# Fitting a helical minibinder to a phage tail assembly chaperone

A surface that mixes nonpolar and charged side chains poses a chemical problem: a binder must shield the hydrocarbon from water without leaving nearby charges buried and unpaired. The target here, a phage tail assembly chaperone from *Pelagibacterium* sp. (possibly one domain of it), presents such a surface along its helices.

Target sequence: MTWTPDPSIIITAEQKAGAQQEHAWATLRAERDRLFEETRWLVERHTEELLLGRATTLSASEYADLLAYRQDLRDLPENTIDAAEVVWPEKPEV

Starting minibinder, 65 residues: QSFYDMLSDDDRDELREIIALILIIIRNIKKAKSSGSSSKSEAKINEKLFKLAIKRLKKFLKRKA

Predicted complex (target, then binder):
Amino acid sequence: MTWTPDPSIIITAEQKAGAQQEHAWATLRAERDRLFEETRWLVERHTEELLLGRATTLSASEYADLLAYRQDLRDLPENTIDAAEVVWPEKPEV
Amino acid sequence: QSFYDMLSDDDRDELREIIALILIIIRNIKKAKSSGSSSKSEAKINEKLFKLAIKRLKKFLKRKA
Repeated sequence: MTWTPDPSIIITAEQKAGAQQEHAWATLRAERDRLFEETRWLVERHTEELLLGRATTLSASEYADLLAYRQDLRDLPENTIDAAEVVWPEKPEV
Repeated sequence: QSFYDMLSDDDRDELREIIALILIIIRNIKKAKSSGSSSKSEAKINEKLFKLAIKRLKKFLKRKA
């Protein structure tokens, strides 16, 4: 049995490990961005309610918990050493 | 173009969050003045919001430095 690998597709172990690390970080940032997007409307609604002088849907405590969550997400890439072992903050019930 | 339009979506998010914290604090202060009273639990919440607003503003300014 004979075969010849195509040299254009030969990837070193170092290049594969680097690509896997880049993928893990990209995945972390994409999920963080998704969670940001999922919760952005809550921030916008609360701000609009306050500016219009309306009763807010979230309490001050619930809004503070939401902001703490979003800040933890915002800080997550800077505070994570290993993207494969990221610890996601707990999403508040709002 | 306006300064606000030059900011990223994340920066605009952060500013909106900080502005809302400030508005909550102001609203709570106005309520306490008009009623003439403020519970200890309400004061504790307002203190937490103030510390959070300061923390976030410091981080925002550091990122823009």

All structures and outcomes described here are predicted by a model, and none is measured. Each round makes replacements in the template, the best binder so far, and is judged against it. The starting template has no reliably predicted position on the target.

## Round 1: D10F and E17Q

With D10F and E17Q in binder helix 2, the design ranks worse. Both replacements remove negative charge, but neither design docks convincingly, so the loss cannot be traced to a contact or to either change alone.

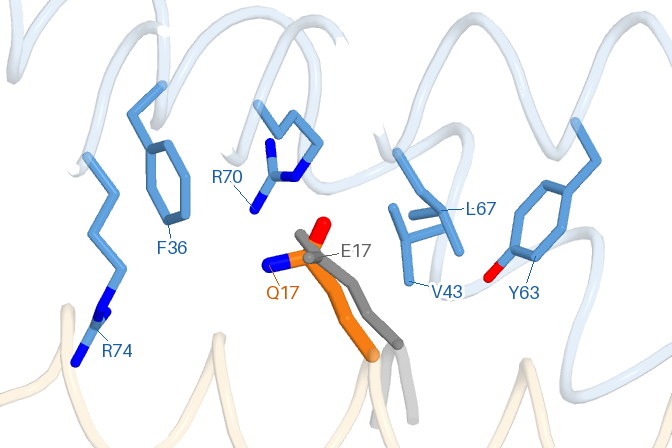
E17Q near target Y63, L67, R70 and R74, with the old side chain gray, the new one orange and target residues blue. In every panel, a dashed line is a polar contact in that particular model; only those that persist from model to model count as bonds in the text.

## Round 2: E17Y

E17Y alone lowers computed binding. Glutamate seems to suit this position better than a bulky aromatic ring, although the placement remains too uncertain to show why.

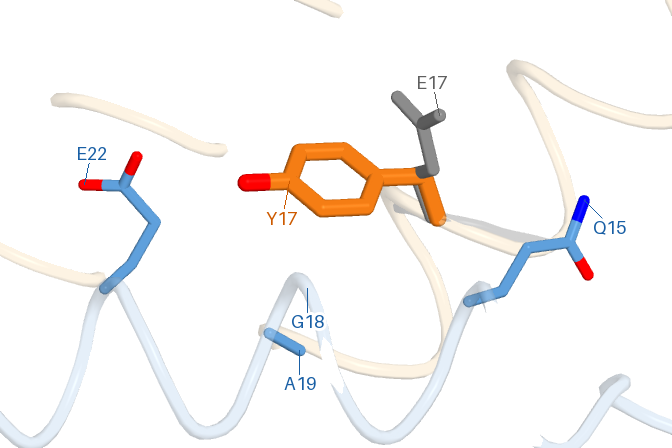
E17Y near target Q15, G18, A19 and E22, with the old binder superimposed on the new pose.

## Round 3: D13R and L52Q

The pair D13R and L52Q ranks worse. One reverses a charge on binder helix 2, and the other makes a nonpolar position on helix 3 polar. Either could be costly, and no dependable complex emerges.

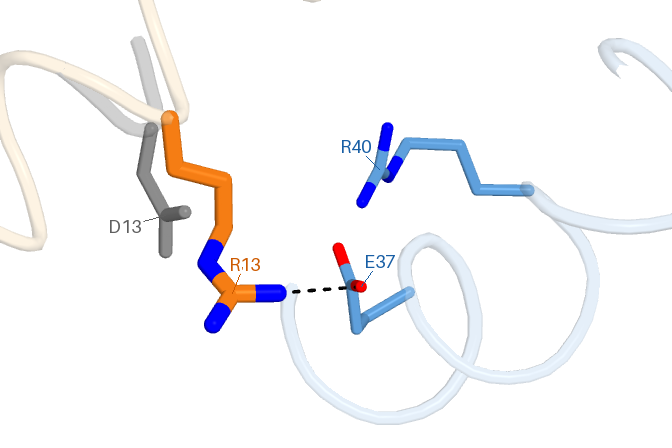
D13R near target E37 and R40, with the old binder superimposed on the new pose.

## Round 4: E17D and R27Q

Computed binding goes down with E17D and R27Q. Aspartate keeps the charge but shortens its reach, while glutamine removes a positive charge. Every variant so far that replaces binder E17 has fared worse, suggesting that length and charge both matter, though only E17Y is isolated and no trustworthy contacts are available.

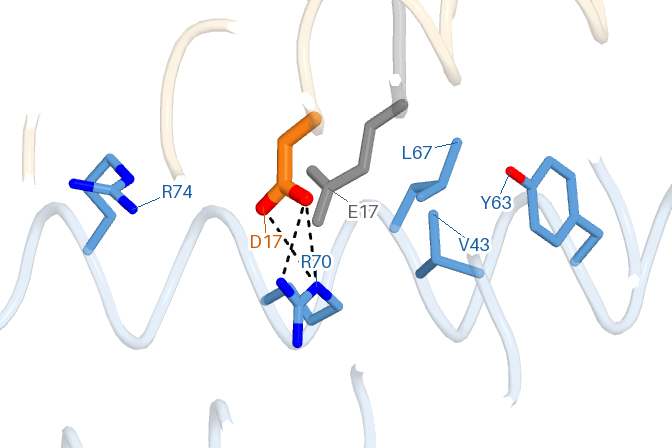
E17D beside target V43, Y63, L67, R70 and R74.

## Round 5: D10P

D10P ranks worse. Proline lacks the backbone NH used in helical hydrogen bonding, so it may disturb binder helix 2. With the docking unresolved, this is an inference from chemistry alone.

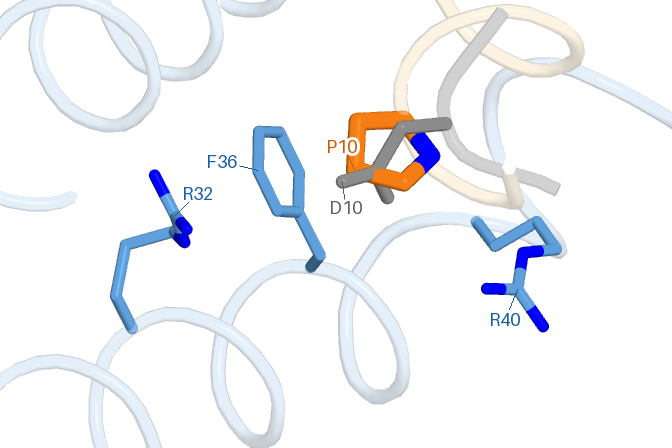
D10P beside target R32, F36 and R40.

## Round 6: R16Q and I24L

Together, R16Q and I24L leave the ranking about level. The variant does take a definite position, with binder L24 against target L50 and A60, and binder Q16 grazing target V43, E44 and T47. These contacts bring no clear advantage, so the template stays.

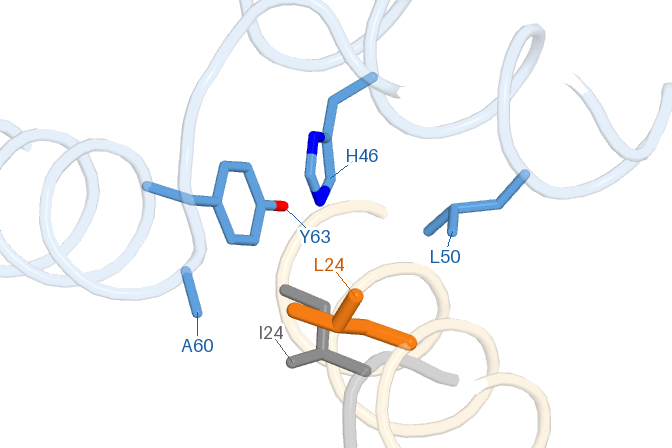
I24L among target H46, L50, A60 and Y63.

## Round 7: A20F and L52F

A20F with L52F sends computed binding down. Both introduce aromatic rings, an especially large increase in bulk over alanine. Crowding is plausible, but there is no reliable pose in which to check it.

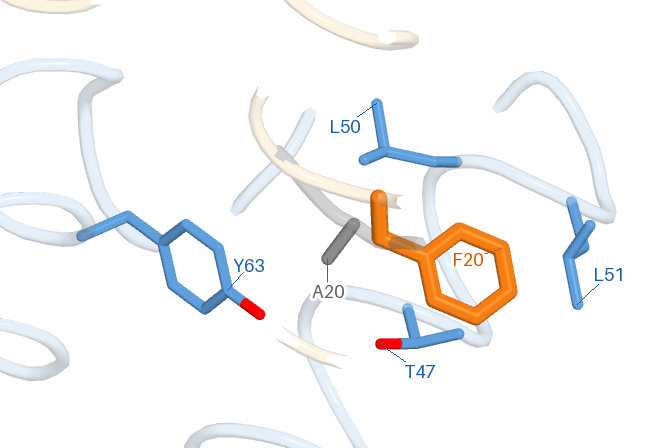
A20F near target T47, L50, L51 and Y63.

## Round 8: D10M

D10M ranks about the same and is not kept. The placement is still uncertain. Since helix-compatible methionine removes the charge without evident cost, the earlier loss with proline more likely arises from the backbone.

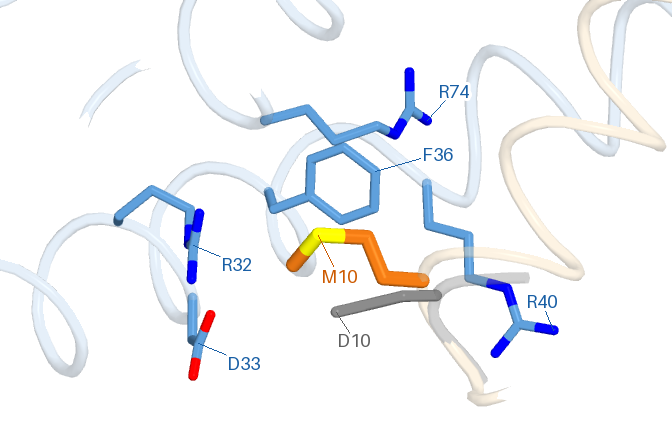
D10M near target R32, D33, F36, R40 and R74.

## Round 9: R56I

R56I raises computed binding and gives a new template. The binder now settles into a credible pose, with I56 on helix 3 resting against target Q71. Target R70 and R74 lie nearby, so replacing arginine with a compact, neutral side chain may relieve repulsion as well as supply a packing surface.

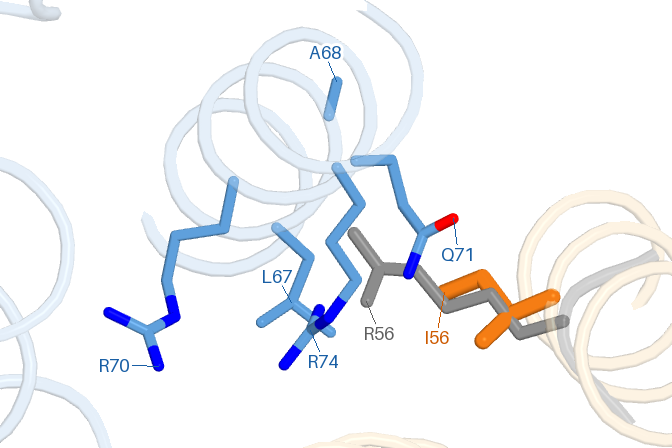
R56I beside target L67, A68, R70, Q71 and R74.

## Round 10: R27Y and I45A

The combination of R27Y and I45A ranks far worse. In the template, binder R27 lies along target L50 and hydrogen bonds to the backbone of target R54, while binder I45 only brushes target A60. The variant loses its defined pose altogether. Rigid tyrosine may be unable to reproduce arginine's pairing of a flexible stem with a hydrogen-bonding tip, but trimming I45 could also contribute.

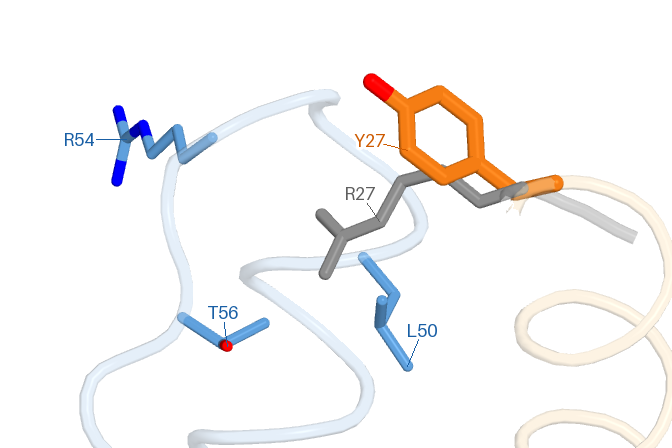
R27Y near target L50, R54 and T56, with the variant superimposed on the earlier design's pose.

## Round 11: A20S

A20S ranks better and is carried forward. Like alanine, serine fits against target T47 and Y63, and it adds a hydrogen bond to Y63. A small hydroxyl group appears well suited to meeting the tyrosine without crowding it.

Other contacts shift too. Binder I45, K48 and L52 gain packing against target S61, A64 and L67, respectively. Binder D10 loses its salt bridge to target R74, E14 its hydrogen bond to target Q71, and L21 its packing with target Y63. The gain may therefore partly reflect a reseating of helix 3.

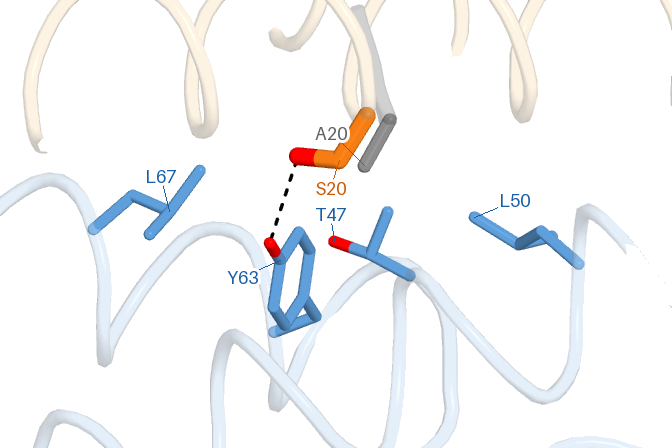
A20S among target T47, L50, Y63 and L67.

## Round 12: S20P

Computed binding falls sharply with S20P. Proline still meets target T47 and Y63, but serine's hydrogen bond is gone. So are the packing of binder I45 and K48 against target S61 and A64, and the salt bridge from binder E14 to target R74.

New contacts, from binder E14 to target Q71 and from binder L21 and the E17 backbone to target Y63, do not compensate. A proline in mid-helix probably distorts the fit well beyond its own position.

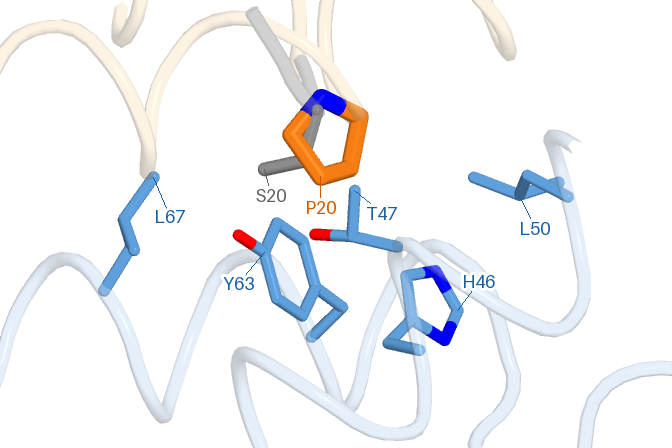
S20P among target H46, T47, L50, Y63 and L67.

## Round 13: I24L and K55R

With I24L and K55R the design ranks better, and both enter the template. Binder position 24 keeps its contact with target L50 and exchanges target Y63 for A60. Binder R55 retains lysine's packing against target Q71 and salt bridge to D75, and its broad guanidinium group also reaches target D72.

That added pairing is an attractive explanation, since I24L brought no gain in round 6. However, the template and accompanying replacement differed there, so neither change can claim sole credit.

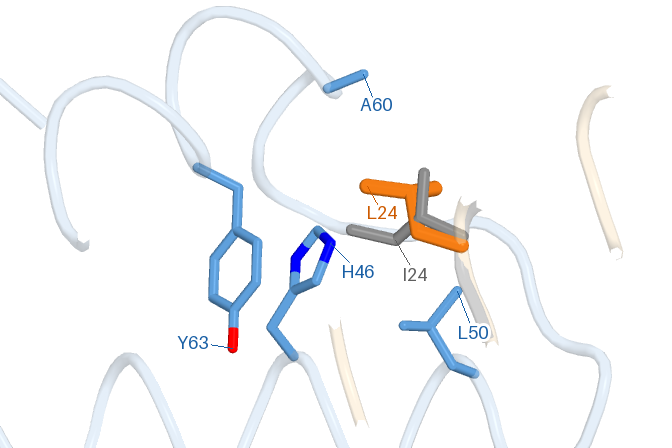
I24L beside target H46, L50, A60 and Y63.

## Round 14: S34K

S34K makes little difference to the ranking and is dropped. Neither side chain has a lasting contact with the target, so the added charge apparently finds no partner there.

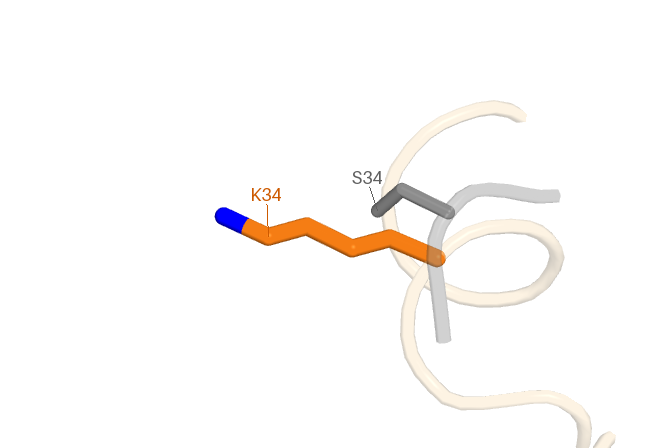
S34K, with no target residue near enough to draw.

## Round 15: E14A and K59A

Computed binding goes up with E14A and K59A, and both are retained. Binder A14 still touches target R74 but gives up glutamate's salt bridge. Binder K59 had salt bridges to target D75 and E78 and a hydrogen bond to the R74 backbone, whereas A59 merely skims target Q71 and D75. Elsewhere, binder D10 gains a salt bridge to target R32, binder S20 loses its packing with target T47, and binder R63 approaches the like-charged target R74.

These contacts do not readily explain the improvement. Exposed salt bridges often contribute little, and alanine's preference for helices may outweigh their loss.

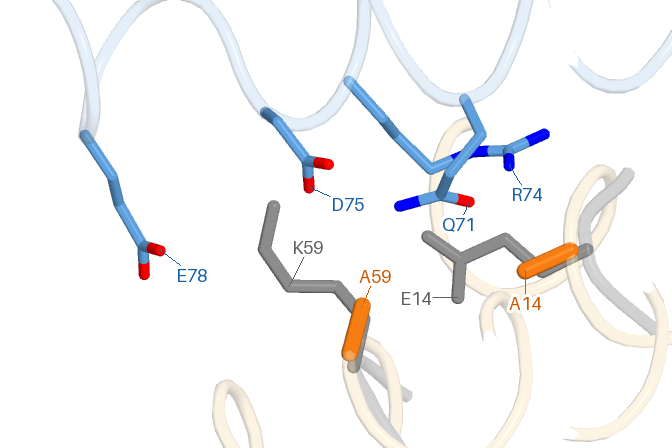
K59A and E14A near target Q71, R74, D75 and E78.

## Round 16: L23M and L61I

L23M with L61I ranks alongside the template, which stands. Binder M23 keeps leucine's contact with target L51 and extends to L50, while binder position 61 has no persistent target contact in either form. Methionine's flexibility may offset the extra packing.

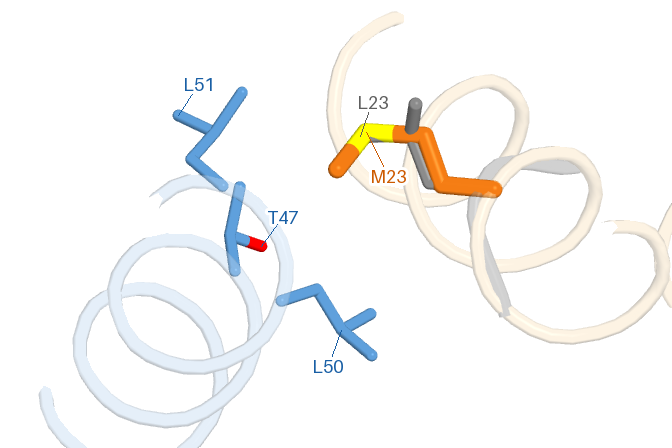
L23M beside target T47, L50 and L51.

## Round 17: F50I and I56M

After F50I and I56M, computed binding is essentially unchanged, and neither is kept. Binder position 50 does not steadily engage the target before or after, and M56 meets target Q71 as isoleucine does. Binder E17 and S20 gain packing with target R70 and T47, respectively, while binder D13 loses its salt bridge to target R70 and L21 its packing with target Y63. Position 56 seems to accept either nonpolar side chain.

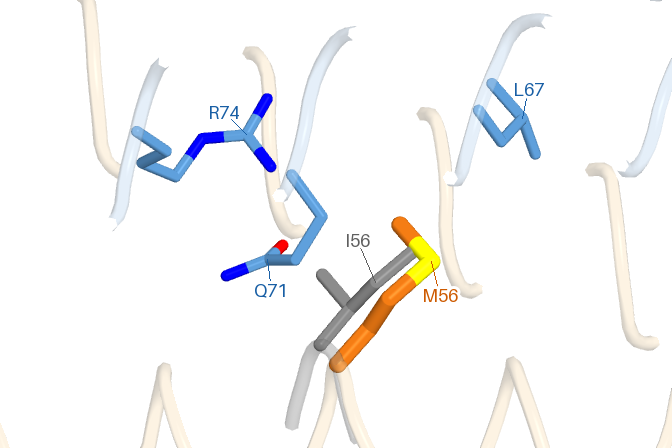
I56M beside target L67, Q71 and R74.

## Round 18: I25V

I25V leaves the ranking much as it was and is not adopted. Neither residue holds a contact with the target, and new packing between binder R63 and target R74 brings no evident benefit.

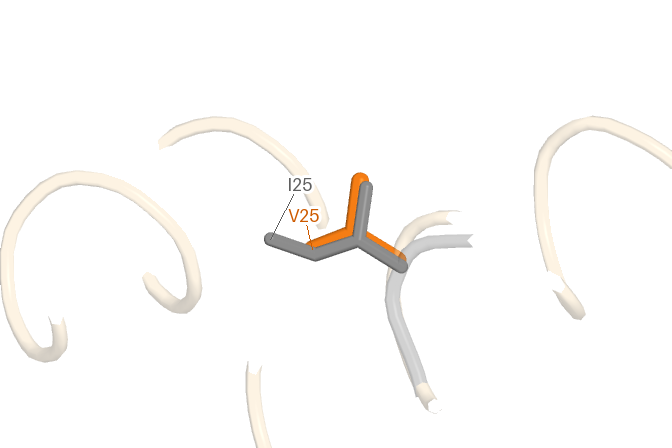
I25V, with no target residue within drawing range.

## The resulting design

The best design is the template from round 15, carrying E14A, A20S, I24L, K55R, R56I and K59A. It ranks far better than the start, and its interface is predicted with confidence.

Final sequence: QSFYDMLSDDDRDALREIISLILLIIRNIKKAKSSGSSSKSEAKINEKLFKLAIRILKAFLKRKA

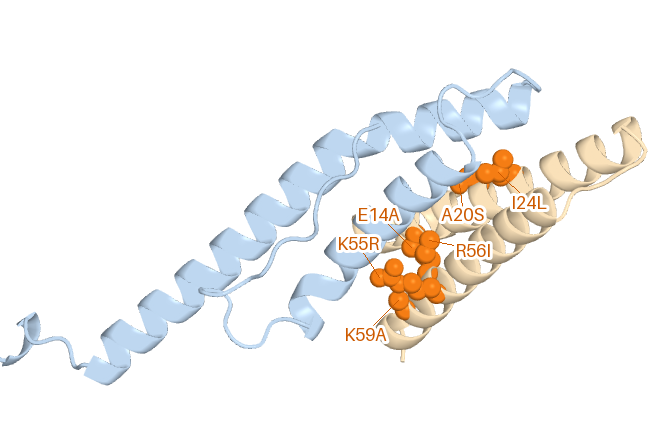
The final complex, with the target pale blue, the binder pale orange and side chains that differ from the start as orange spheres.

## What this target wants from a binder

The predictions favor aliphatic side chains over the target's nonpolar center. On helix 2, binder L21 covers target Y63 and L67, L23 meets target L51, and L24 meets target L50 and A60. On helix 3, binder I45 and L52 cover the target stretch from A60 to A68. Binder position 20 does best with a small serine that hydrogen bonds to target Y63, and position 56 with isoleucine or methionine against target Q71.

Around this center, the modelled interface pairs opposite charges. Binder D10, D13 and E17 face the target's R32, R40, R70 and R74, while binder K48 and R55 face its D65, D72 and D75. Binder R27 reaches across target L50 to the backbone of R54. Not every possible salt bridge is needed, since alanines at binder positions 14 and 59 are favored as a pair.

The predictions argue against proline at binder position 10 and especially 20, tyrosine at 17, and arginine at 56. Paired replacements also suggest caution about aromatic bulk at 20 and 52, reversing the charge at 13 while making 52 polar, and giving up R27 together with I45.